The surface this binder covers is a patch of helix and loop on a helix-turn-helix DNA binding protein from Weiservirinae. It offers three arginines and a lysine, two tyrosines and a serine, and a short loop stretch of alanine, proline and aspartate.

Target sequence: MPQTKYELVWITENVAKLMADNGIRYRSDLAKLIGLGRTTVYEAFAPDWSGTATHTVLAHVAGYFGVSITRLVVDPGKRTRNRKAVPVSGLTVMA

The starting design is a 77-residue minibinder: SKDIKNVTLKDIQALVNEVTRIAKERGLTRNGIEQQAHDSIVDYFGIDDEPSAIFKALKKLVIELVIRRLEELAANQ

The two are predicted to dock like this:
């Protein structure tokens, strides 16, 4: 299959911490837990949890552990957006 | 299908070759080599169970042989 022009790259540090916090040392154990084939998981992850996500692996990791996909992968859209955001601060509560 | 209790020298050689290749390509640390050896053995024998004593012994042997080969390759650069 042709590769897409854009890829979802794992935020390695976040994924590695998630796995360590859940006692998951091996990709083969992750595959069992999230219900995917070992080959699918090995293609998405190197042993150090770096690599590129597919939609399926991302959805199953995020769903199984109950975490936002924005914690797991670099957002390819952030590089093209205007970084200036409207602040939401400025509310004053008088007691 | 494949039975880890009947592991042969040919099986060990295949595992060591695979893990060595990946370790070189990705620059794996010792921890990464252990993780890769584990996953390679699981895949090679199709293991779905908790690691057995035979599994743990095979993993230890594969790791030792991979490290020895990587050290030899580095010495010959």

Every structure and outcome described here is computed, and none is measured.

The binder meets the target mainly through its second helix, which lies against target Arg25, Tyr26, Arg27, Ser28, Arg38 and Tyr42. The binder's first helix and the following loop reach target Ala46 and Pro47. Each variant is made from the best design so far and compared with it, beginning with the starting design.

Problem. State how the S40R substitution alters the predicted interaction between binder and target.

Solution. The predicted interaction is greatly diminished. Binder Ser40, in the second helix, has no steady target contact, yet with arginine there the binder cannot be placed reliably. No lost contact explains this, though a long, positive side chain may be unwelcome near an arginine-rich surface.

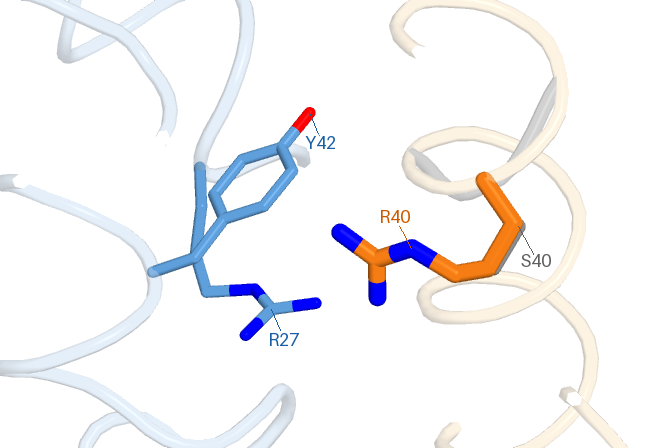
S40R overlaid on the earlier pose, with the old side chain gray, the new one orange, and target Arg27 and Tyr42 blue. These views use one predicted model apiece and draw its polar contacts as dashes; some don't hold up in repeat predictions, and the text doesn't count them.

Problem. Choose one label for H38A: beneficial, detrimental, or neutral.

Solution. Detrimental, and heavily so in the prediction. Binder His38, in the second helix, rests against target Tyr26. Alanine removes the ring, and no dependable binding arrangement remains, which suggests that a methyl group is too small to support the tyrosine.

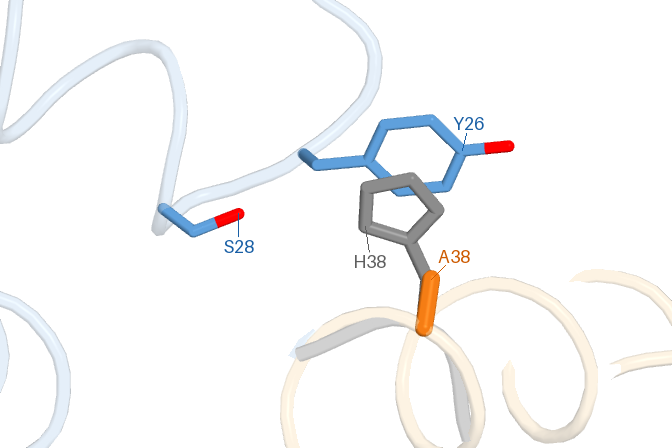
H38A on the earlier pose, with target Tyr26 and Ser28.

Problem. Is predicted binding preserved, improved, or reduced following S40R/V66A?

Solution. Predicted binding is sharply reduced. Neither binder Ser40 nor Val66, in the third helix, touches the target consistently, and the variant's placement is uncertain. S40R already does this alone, so V66A provides no rescue, and its own effect is unknown.

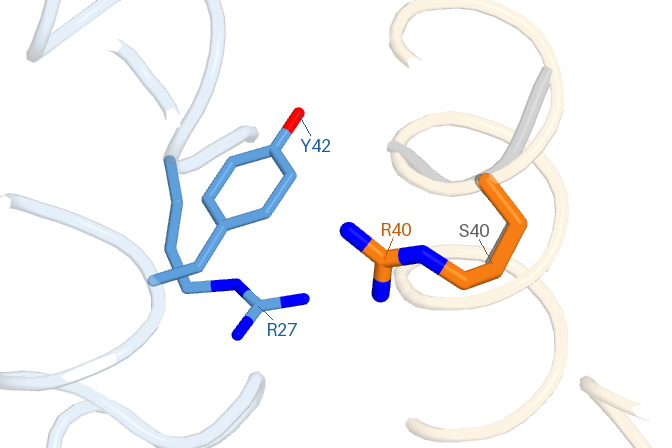
S40R from this pair on the earlier pose, with target Arg27 and Tyr42.

Problem. Would the Q36Y/D39L variant be a stronger or a weaker candidate for binding the target?

Solution. Much weaker, the prediction suggests. In the second helix, binder Gln36 hydrogen-bonds to target Arg27 and lies against Pro47. Binder Asp39 forms a salt bridge with target Arg27, hydrogen-bonds to the Arg27 and Ser28 backbone and the Ser28 side chain, and meets Tyr42 through packing and a backbone hydrogen bond. The variant has no clear docking position. Leucine cannot reproduce a carboxylate's polar bonds, a plausible cause, although the new tyrosine may contribute.

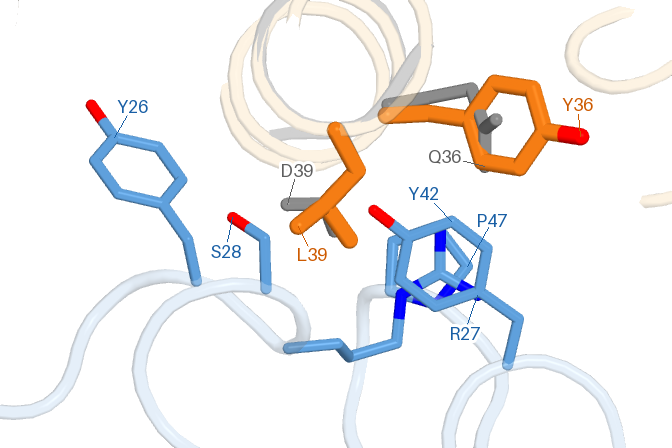
Q36Y/D39L on the earlier pose, with target Tyr26, Arg27, Ser28, Tyr42 and Pro47.

Problem. Is N31F good or bad news for binding?

Solution. Bad news: predicted binding suffers badly. Binder Asn31, early in the second helix, hydrogen-bonds to target Arg25. With phenylalanine, the modelled complex becomes unreliable. A bulky, nonpolar ring may be a poor match for this polar spot.

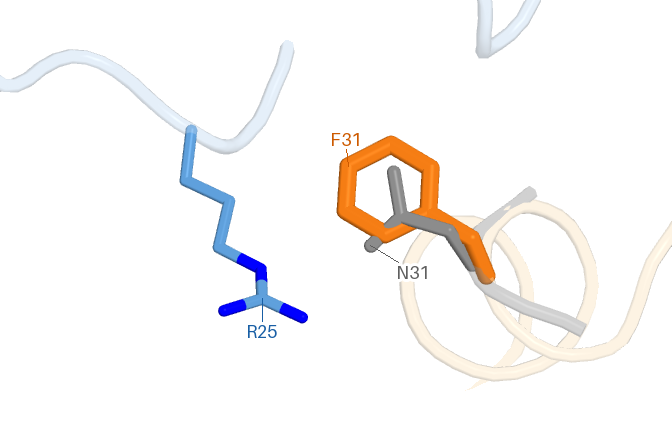
N31F beside target Arg25.

Problem. Predict the direction in which L28Q/Q36F shifts affinity for the target.

Solution. Downward; affinity is expected to drop steeply. Binder Leu28, in a loop, and Gln36 both lean on target Pro47, and the glutamine also bonds to target Arg27. The variant finds no convincing fit. It makes a greasy contact polar and removes a hydrogen-bonding group, and either could be responsible.

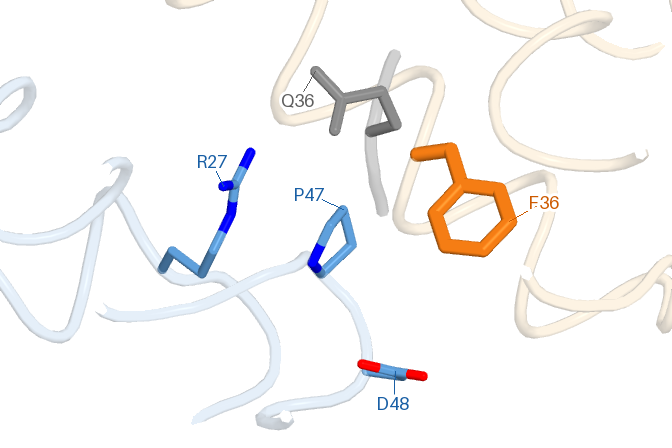
Q36F with target Arg27, Pro47 and Asp48.

Problem. State how E34M alters the modelled interaction with the target.

Solution. The modelled interaction is much diminished. Binder Glu34, in the second helix, forms a salt bridge with target Arg25 and both hydrogen-bonds to and lies against Tyr26. Methionine leaves the binder's position unresolved. It offers similar reach without the charge, so the carboxylate appears to be what matters.

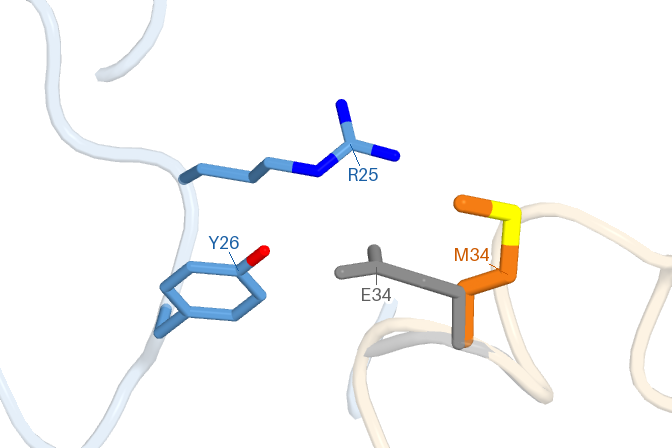
E34M on the earlier pose, with target Arg25 and Tyr26.

Problem. Which label fits V42Q/I47A: beneficial, detrimental, or neutral?

Solution. Detrimental, by a wide computed margin. Binder Val42, in the second helix, sits against target Ser28 and Arg38, while binder Ile47, in the next loop, only grazes that arginine. No trustworthy complex emerges for the variant. Glutamine may fit poorly where compact valine sits, but the shortened loop side chain could also matter.

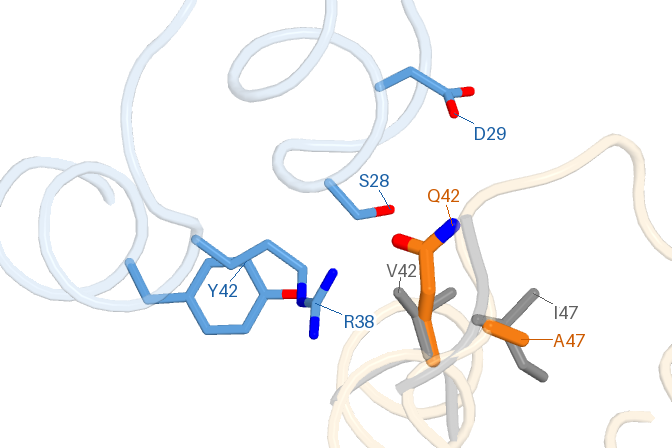
V42Q/I47A on the earlier pose, with target Ser28, Asp29, Arg38 and Tyr42.

Problem. Does H38V preserve, improve, or reduce binding?

Solution. It greatly reduces predicted binding. The histidine's contact with target Tyr26 again gives way to an uncertain placement. Valine is larger and greasier than alanine but also fails to replace histidine, suggesting that the ring's shape, reach or polarity is needed.

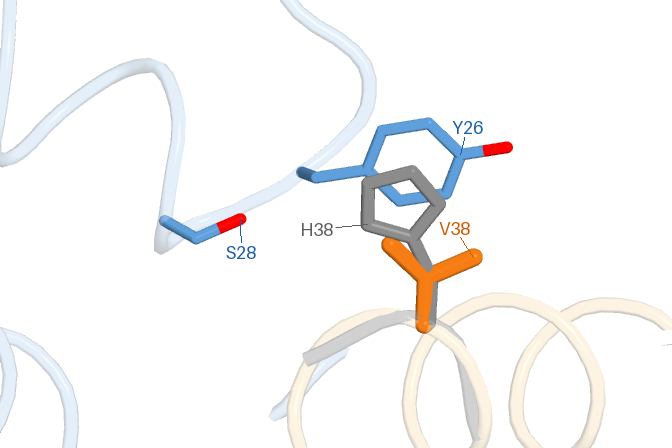
H38V on the earlier pose, with target Tyr26 and Ser28.

Problem. Would E34L/Q35M make a stronger or a weaker candidate?

Solution. A far weaker one, as modelled. Binder Glu34 engages target Arg25 and Tyr26, and its helix neighbour Gln35 touches both while hydrogen-bonding to the Arg25 backbone. The variant lacks a well-defined binding position. Losing the carboxylate could be enough, as with E34M, so this says little about methionine at position 35.

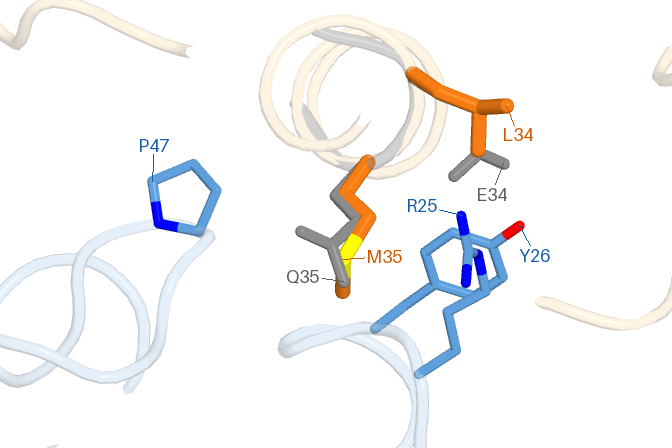
E34L/Q35M on the earlier pose, with target Arg25, Tyr26 and Pro47.

Problem. Is Q35I good or bad news for binding?

Solution. Good news: predicted binding rises greatly. Binder Ile35 gives up glutamine's hydrogen bond to the target Arg25 backbone, but stays against Arg25 and Tyr26 and now reaches Pro47 too. A branched, nonpolar side chain seems to fill the space among these residues well enough to outweigh the lost bond. This variant becomes the best design so far, and Q35I is carried forward.

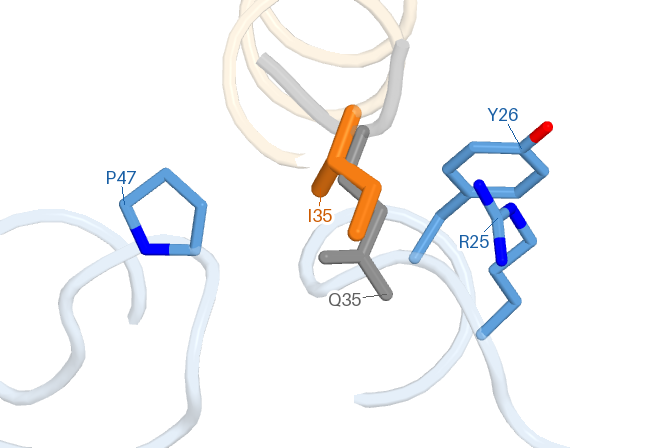
Q35I with target Arg25, Tyr26 and Pro47.

Problem. Predict which way A23G shifts affinity.

Solution. Downward; computed affinity drops. Binder position 23, in the first helix, has no steady target contact as either alanine or glycine, so contacts do not explain the result. Glycine generally makes helices less stable and may loosen the fold behind the interface.

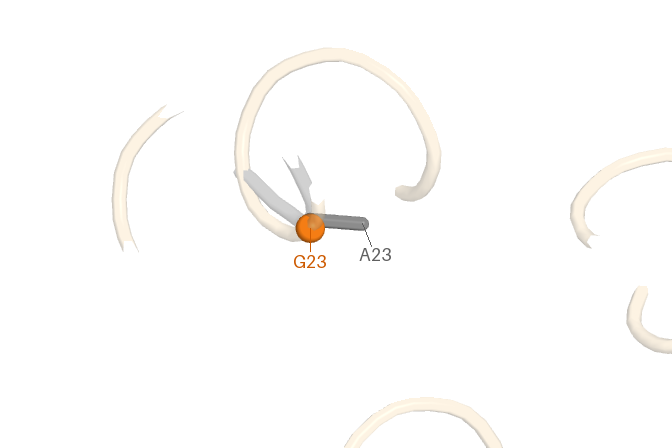
A23G, with no target residue near enough to draw.

Problem. State how I35R alters the predicted interaction.

Solution. The predicted interaction is severely diminished. Binder Ile35 nestles among target Arg25, Tyr26 and Pro47, whereas arginine yields no reliable arrangement. Its length and positive charge, close to target Arg25, probably suit this space less well than either neutral glutamine or isoleucine.

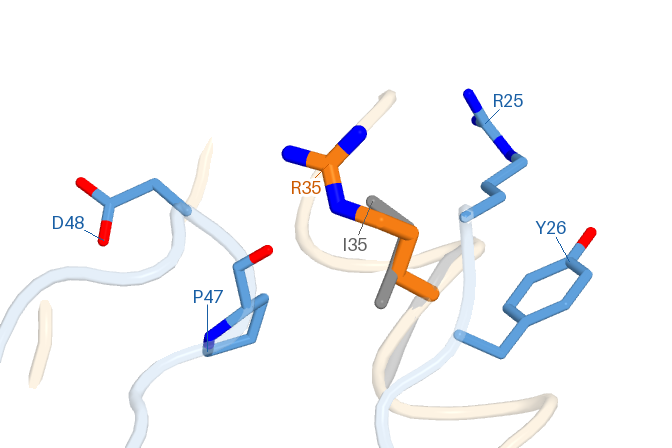
I35R on the earlier pose, with target Arg25, Tyr26, Pro47 and Asp48.

Problem. Label V42W as beneficial, detrimental, or neutral.

Solution. Detrimental, with a large predicted loss. Binder Val42 fits against target Ser28 and Arg38, and tryptophan leaves the docking in doubt. The double ring may simply be too big. A preference for a compact side chain would also agree with the V42Q/I47A result.

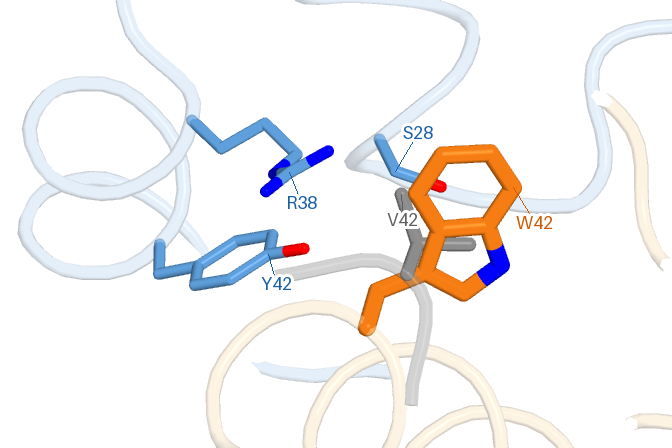
V42W with target Ser28, Arg38 and Tyr42.

Problem. Is binding preserved, improved, or reduced following Q36R/H38R?

Solution. Strongly reduced, according to the prediction. Binder Gln36 hydrogen-bonds to target Arg27, and binder His38 lies against target Tyr26. With two arginines in their place, no credible complex is found. Repulsion from the positive target surface is a reasonable guess, though the two substitutions cannot be judged separately.

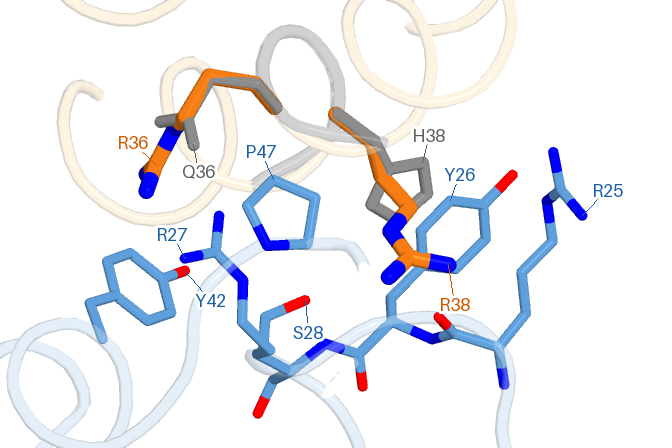
Q36R/H38R on the earlier pose, with target residues including Arg25, Tyr26, Arg27 and Pro47.

Problem. Would D39I/I47F be a stronger or a weaker candidate?

Solution. It is predicted to be far weaker. Binder Asp39 holds its polar network with target Arg27 and Ser28 and touches Tyr26 and Tyr42, while binder Ile47 merely brushes target Arg38. The variant cannot be positioned with any certainty. Losing the aspartate is the likelier cause, although neither variant that replaces it does so alone.

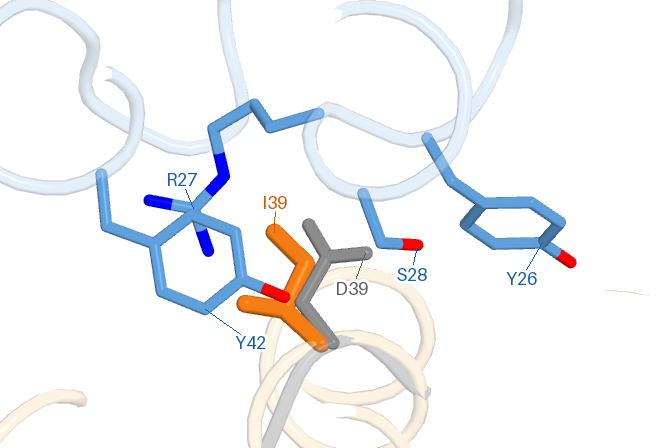
D39I on the earlier pose, with target Tyr26, Arg27, Ser28 and Tyr42.

Problem. Is N31D/G32Q good or bad news for binding?

Solution. Good news: modelled binding rises. Early in the second helix, binder Gly32 hardly reaches target Pro47, whereas Gln32 settles against it. Binder Asp31 loses asparagine's hydrogen bond to target Arg25 and only skims that residue. Added packing, better helix formation without glycine, or extra negative charge near a positive surface could each help, so neither substitution earns the credit alone. Both are carried forward.

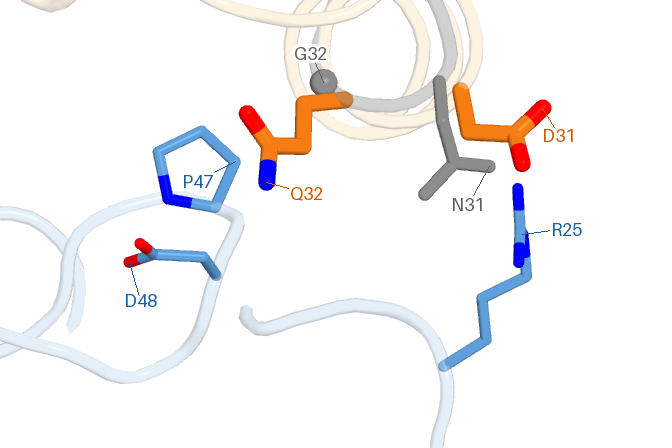
N31D/G32Q with target Arg25, Pro47 and Asp48.

The best design overall carries N31D/G32Q/Q35I: SKDIKNVTLKDIQALVNEVTRIAKERGLTRDQIEIQAHDSIVDYFGIDDEPSAIFKALKKLVIELVIRRLEELAANQ

It is predicted to bind far better than the starting design, and its interface is modelled with confidence.

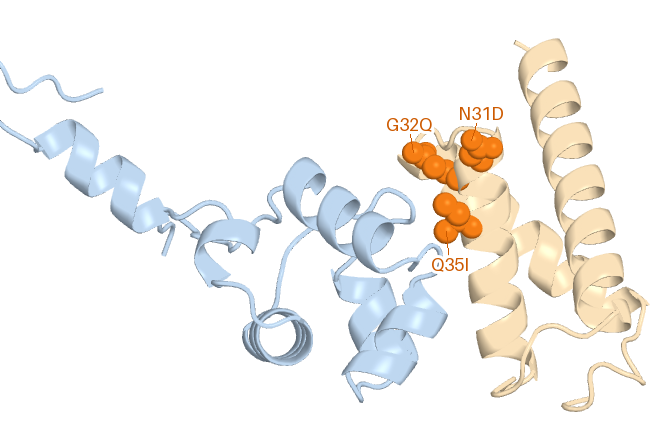
The whole final complex, with the target pale blue, the binder pale orange, and side chains that differ from the start as orange spheres.

For this target, the predictions favor a helix that presents acidic side chains to the arginines. Binder Glu34 pairs with target Arg25, binder Asp39 with target Arg27 and Ser28, and binder Asp43 with target Arg38. The evidence is most direct for Glu34, since Asp39 changes only in pairs and Asp43 is never varied. Binder Gln36 adds a hydrogen bond to target Arg27. Untested supporting contacts join binder Lys59 to target Tyr26, binder Asp48 to target Lys32, and binder Arg26 to target Ala46.

Around these polar contacts, the predictions favor closely fitted packing: nonpolar isoleucine at binder position 35 among target Arg25, Tyr26 and Pro47, histidine at binder position 38 against target Tyr26, and compact valine at binder position 42. Binder Leu28 and Gln32 complete the cover over target Pro47, the glutamine being favored in company with binder Asp31.

The predictions argue against adding arginine along the binder's second helix, trading its interface carboxylates for nonpolar groups, shrinking His38, placing large aromatic rings at positions 31 or 42, and putting glycine at position 23 in the supporting helix.